The target was the autoproteolytic subunit of translesion error-prone DNA polymerase V.

Target sequence: MDGEDFFGAAYKGSKQFTQQQVKTANATGFGAAADDYAERGIDLNEQLIKNKPATFFFKMKGDAMQQAGIFDGDILIVDRSLKLVNGKIIVAVLNGELLVRRFHKNFSSAFLIPENTRYKPVNLAEFSDFKVWGVVVHSIRSFEKLI

Starting minibinder: SLAAALAALLNPNSEVKFFSAAGGSSPEDYGFKSLEDAERVAREAMRRAGFSEEQIDRAFSKTDDPERRRNRILMYALMALTDDEVLELLRENQ

Predicted complex (target, then binder):
Amino acid sequence: MDGEDFFGAAYKGSKQFTQQQVKTANATGFGAAADDYAERGIDLNEQLIKNKPATFFFKMKGDAMQQAGIFDGDILIVDRSLKLVNGKIIVAVLNGELLVRRFHKNFSSAFLIPENTRYKPVNLAEFSDFKVWGVVVHSIRSFEKLI
Amino acid sequence: SLAAALAALLNPNSEVKFFSAAGGSSPEDYGFKSLEDAERVAREAMRRAGFSEEQIDRAFSKTDDPERRRNRILMYALMALTDDEVLELLRENQ
């Protein structure tokens, strides 16, 4: 008489399911399907917002960043606690306005680069009032409204 | 400058429009002792940005919806909290 349930046995405690079991799965790959089903829903605030007091939501206006996948009406998640690093998309203050651009710096120059060929890059050497407002870390596009 | 950064938030020509802070947390979640404490910081930040006292009083009017008023206070105070220039000025006014 065997049948112990070796095979379900080791099972018991886990059944308790205490949510613990899912943490490593997002590193991924291991049984991704199981992870998808065992993790109850992703809390987007927890996943997307790293520094809540420094994080702000903006609505994008215009198409200056279209080739980066940021479109008019998108929600931008902007984190003011992040340091500016080459290649980041930022909200910048320039001439009393907020712009969304990619920051590019080399040894001698720094530029704000649009992701749309209809717009011209800005050479920061030509301006005295530039300030980084914050780093864009995510964009969220809704498809409930047709473009 | 700080004043330009704060004013740009309200400029209708900007390529972004402020939507919300990352949650409707209480002032204590951000390190303020109270909403009144956050309001003091927010008002000073607006003064440094060049807003008139009339504009400031209207922005934080107690006749507004309380939740909307709270969120506006926290937004401006959090902007100030994360700006080194404003933090230095607030220390000097201690």

Every structure and binding verdict here is a computed prediction, not a measurement.

In trial 1, with proline in place of Glu15 and histidine in place of Tyr30, the binder was predicted to underperform the starting design. Glu15 had hydrogen-bonded to the target backbone at Lys61, Leu98 and Val100 and formed a salt bridge with Arg101, while binder Tyr30 lay against target Pro53. No reliable pose emerged, but proline lacks both a charge and a backbone NH, a plausible cost.

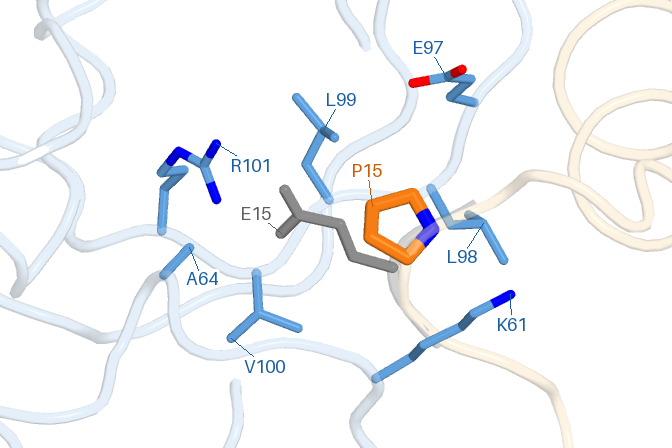
Proline in place of Glu15 near target Lys61, Leu98 and Arg101, with the old side chain gray, the new orange and target residues blue. Each close-up shows one of several predicted models, with close polar atoms joined by dashes; the text goes by what most predictions agree on, which may be fewer bonds.

For trial 2's binder, carrying glutamate in place of Val16, arginine in place of both Lys17 and Tyr30, and leucine in place of Asp83, predicted association was strongly disfavored relative to the running best. Val16 had nestled among target Phe58, Met60 and Leu98. Burying a charge there was a likely penalty, though the variant could not be placed with confidence.

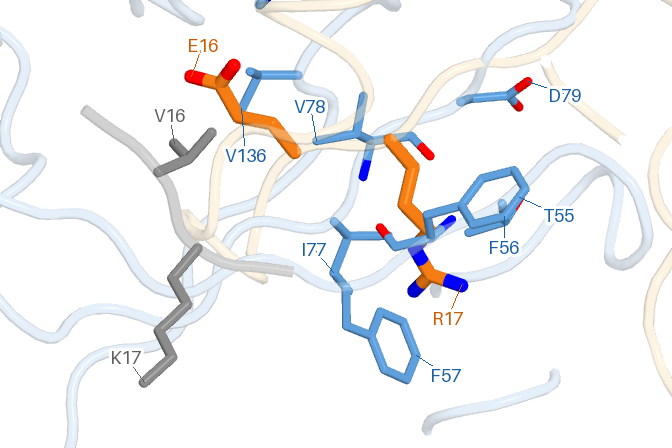
Glutamate and arginine in place of Val16 and Lys17, overlaid on the earlier pose, with target Phe56 and Phe57.

Trial 3 put tryptophan in place of Leu9, isoleucine in place of Val16, tyrosine in place of Met75 and aspartate in place of Met79. Its modelled binding was judged worse. Leu9 and Val16 had shared target Phe58 and Leu98, and binder Met79 had touched target Trp133. Crowding or the new charge may have hurt, but the pose was uncertain.

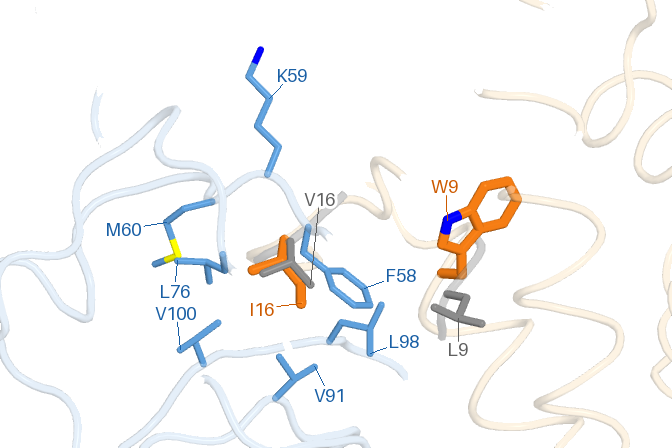
Isoleucine and tryptophan in place of Val16 and Leu9, with target Phe58 and Leu98.

In trial 4, with tyrosine in place of Asn11, threonine in place of Ser14, isoleucine in place of Glu15 and phenylalanine in place of Met75, the binder was predicted to fall far below the running best. The original loop residues had hydrogen-bonded to the target backbone at Gly96, Leu98 and Val100. Disrupting that network might explain why no dependable pose was found.

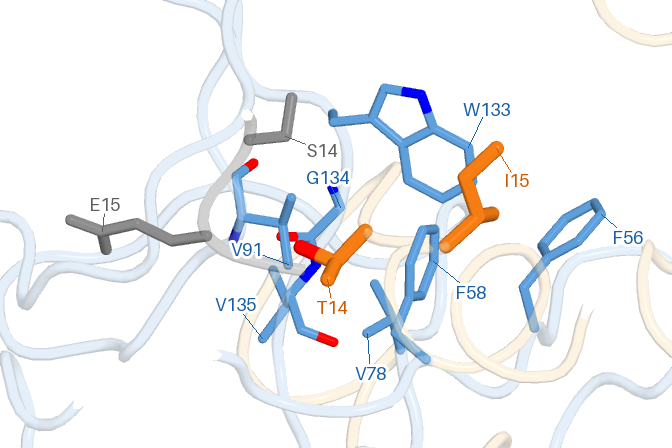
Isoleucine and threonine in place of Glu15 and Ser14, overlaid on the earlier pose, with target Phe58 and Trp133.

For trial 5's binder, carrying glutamate in place of both Lys17 and Leu87, predicted association was favored over the running best, and both mutations were kept. Position 17 retained its backbone bond to target Lys59, and reversing its charge may have relieved repulsion. The binder shifted, bringing its Ala8 against target Val93. Position 87 made no lasting contact before or after.

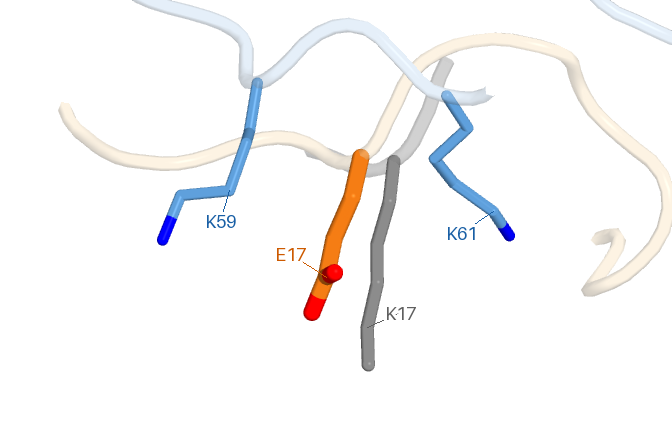
Glutamate in place of Lys17, with target Lys59 and Lys61.

Trial 6 put valine in place of Glu17, isoleucine in place of Val41 and alanine in place of Met79. Its modelled binding was judged worse. In a shifted pose, Val17 touched target Lys61 but offered no complementary charge, and Ala79 largely gave up methionine's contacts with target Arg80 and Trp133. Either could have mattered, while position 41 lay outside the interface.

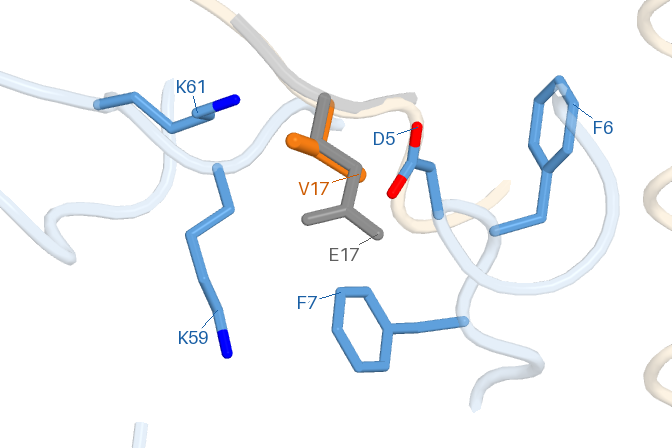
Valine in place of Glu17, with target Lys59 and Lys61.

In trial 7, with proline in place of both Ala21 and Asp83 and glutamate in place of Asp29, the binder was predicted to outbind the running best, and replaced it. Pro21 still rested on target Phe56, perhaps stiffening the strand's end. Asp83's salt bridge to target Arg80 vanished, but binder Met75 and Val86 reached target Trp133 and Pro53, respectively. Position 29 stayed off the interface.

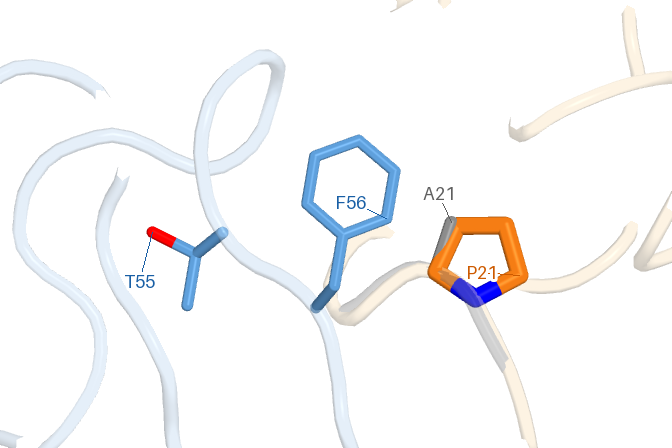
Proline in place of Ala21, with target Thr55 and Phe56.

For trial 8's binder, carrying tyrosine in place of Ser1, tryptophan in place of Ala5, arginine in place of Ala8 and threonine in place of Ala22, predicted association was strongly disfavored. Ala8 had fitted against target Val93, Glu97 and Leu98, and Ala22 against target Ile49, Thr55 and Phe57. Larger residues may not have fitted, though there was no trustworthy pose to check.

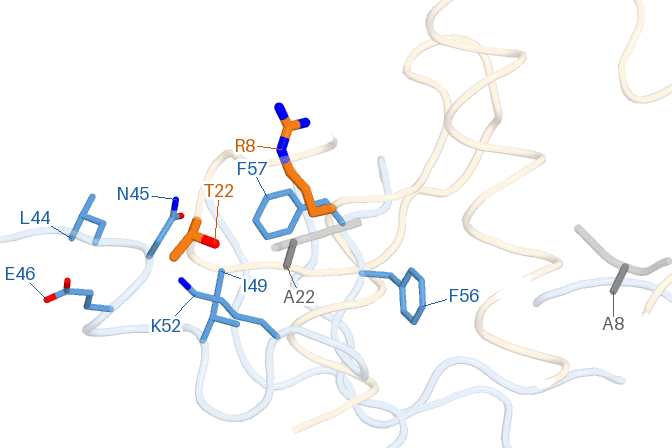
Threonine and arginine in place of Ala22 and Ala8, overlaid on the earlier pose, with target Ile49 and Phe57.

Trial 9 put isoleucine in place of Phe19 and arginine in place of Leu90. Its modelled binding was judged better, making it the running best. Ile19 kept its hold on target Phe57 and Phe58 and traded Ile75 for Lys59, while binder Arg90 had no steady partner. Isoleucine's preference for strands may have helped, but neither mutation was tested alone.

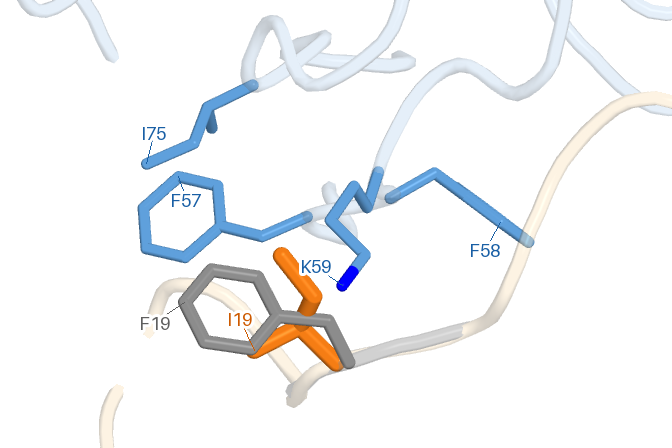
Isoleucine in place of Phe19, with target Phe57, Lys59 and Ile75.

In trial 10, with aspartate in place of Glu15 and glutamine in place of Gly23, the binder was predicted to underperform the running best by a wide margin. Asp15 kept glutamate's partners, Gln23 settled against target Lys52, and binder Met79 lost target Arg80. These contacts did not explain so large a drop, although the shorter aspartate may have bonded with poorer geometry.

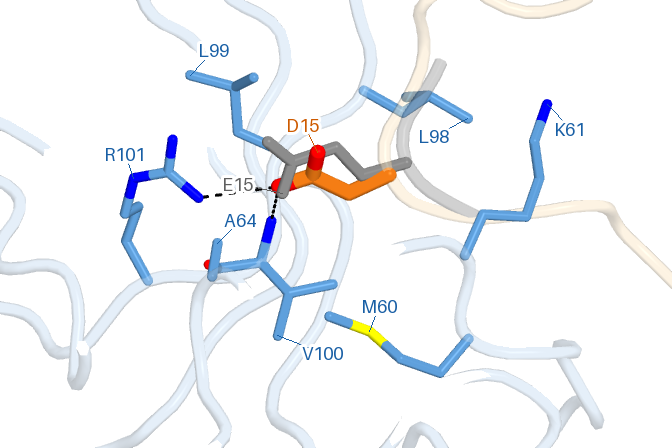
Aspartate in place of Glu15, with target Val100 and Arg101.

For trial 11's binder, carrying isoleucine in place of Leu9, threonine in place of Asn11, aspartate in place of Glu15 and glutamine in place of Pro21, predicted association was strongly disfavored. Ile9 lost target Phe58 and only grazed Leu98 and Trp133, and binder Thr11 dropped the hydrogen bond to target Gly96. Both losses probably contributed, while positions 15 and 21 retained their partners.

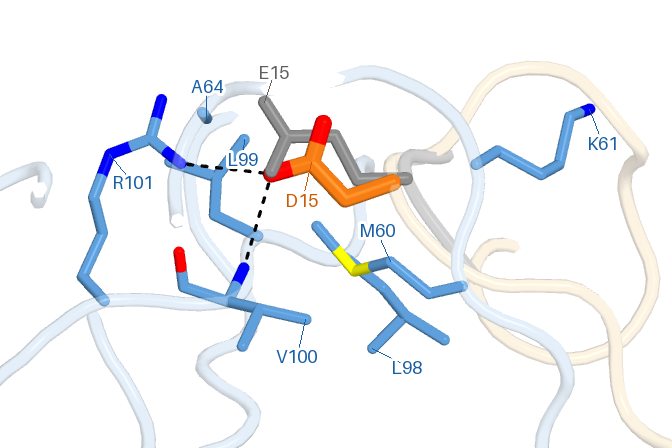
Aspartate in place of Glu15, with target Leu98, Val100 and Arg101.

Trial 12 put aspartate in place of Glu15, valine in place of Glu17 and phenylalanine in place of both Ile19 and Leu89. Its modelled binding was judged far worse. Val17 forfeited a salt bridge that Glu17 had by then formed with target Lys59, Phe19 returned to target Ile75, and binder Phe89 stayed clear. Asp15 again kept its contacts, yet every variant containing it had fallen sharply, making it a suspect.

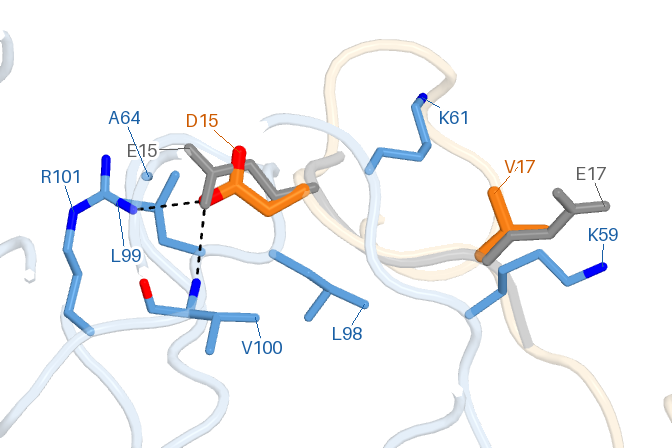
Aspartate and valine in place of Glu15 and Glu17, with target Lys59, Lys61 and Arg101.

In trial 13, with phenylalanine in place of Glu15 and tyrosine in place of Met79, the binder was predicted to underperform the running best. Phe15 preserved the backbone pairing but lost the carboxylate's bonds to target Val100 and Arg101. That apparently outweighed the backbone hydrogen bond that Tyr79 added to target Arg80.

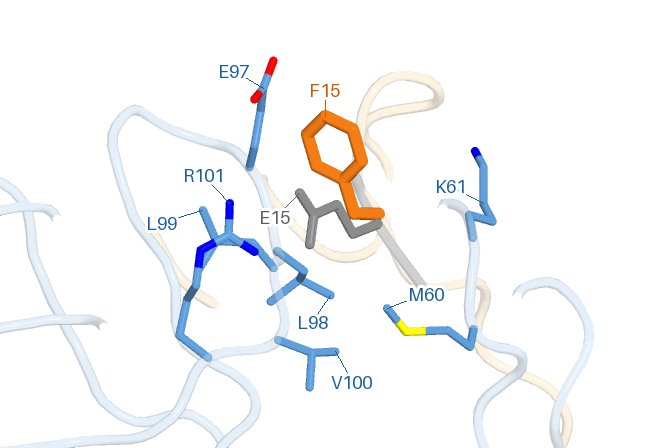
Phenylalanine in place of Glu15, with target Leu99, Val100 and Arg101.

For trial 14's binder, carrying methionine in place of Ala5, phenylalanine in place of Leu6, lysine in place of Arg48 and threonine in place of Met79, predicted association was favored over the running best, and all were kept. Met5 reached target Trp133 as binder Thr79 drew back, perhaps compensating for it. Binder Leu78 and Pro83 engaged target Arg80, while positions 6 and 48 remained outside the interface.

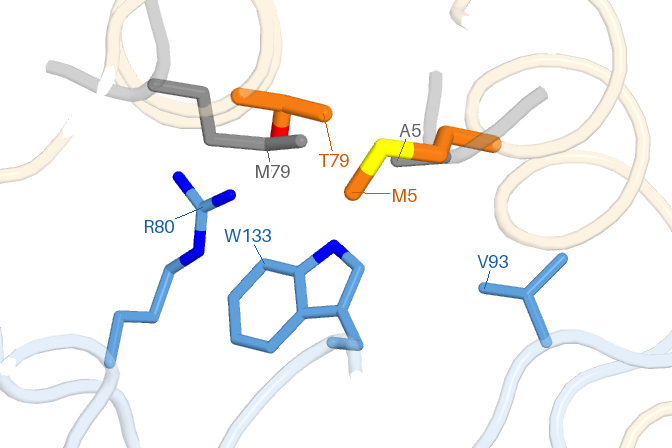
Methionine and threonine in place of Ala5 and Met79, with target Arg80 and Trp133.

Trial 15 put arginine in place of Asn13, tyrosine in place of Pro21 and glutamine in place of Ala22. Its modelled binding was judged far worse. Arg13 gained a salt bridge to target Glu97, but Tyr21 left target Phe56. Gln22 bonded to target Asn45, abandoning alanine's snug fit and backbone bond to target Thr55. The added bulk probably pried the strand's end away.

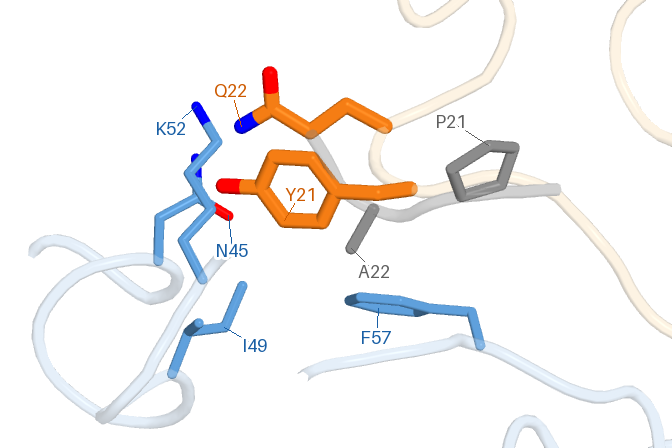
Glutamine and tyrosine in place of Ala22 and Pro21, with the old binder overlaid on the new pose near target Asn45 and Phe57.

The best design came from trial 14 and included the mutations of trials 5, 7 and 9. It had a confidently modelled interface and was predicted to bind far better than the start.

Final sequence: SLAAMFAALLNPNSEVEFISPAGGSSPEEYGFKSLEDAERVAREAMRKAGFSEEQIDRAFSKTDDPERRRNRILMYALTALTPDEVEELRRENQ

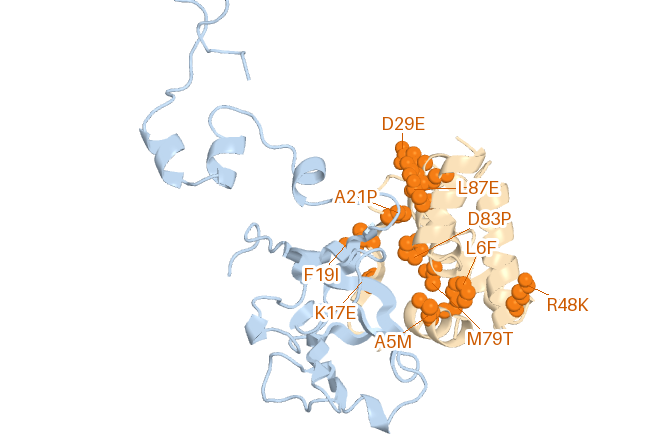
The final complex, with the target pale blue, the binder pale orange and side chains changed from the start as orange spheres.

The predictions favored a binder whose residues 15 to 22 paired, backbone to backbone, with target Thr55 through Lys61. Because mutations always came in groups, the side-chain preferences remained inferences. Hydrophobic binder Val16, Phe18, Ile19 and Pro21 covered target Phe56 through Phe58. Glutamate suited position 15, reaching target Val100 and Arg101, and position 17, beside target Lys59. Small alanines fitted positions 8 and 22, while binder Asn11 and Ser14 supplied hydrogen bonds to the target backbone. From the helices, nonpolar Met5, Leu9 and Leu78 covered target Trp133, Leu98 and Phe56, respectively.

The predictions disfavored designs that shortened or removed the acid at binder position 15, put a charge at 16, gave up the glutamate at 17, or added bulk at 8, 22 or, beyond proline, 21. New peripheral contacts did not appear to make up for disturbing this core.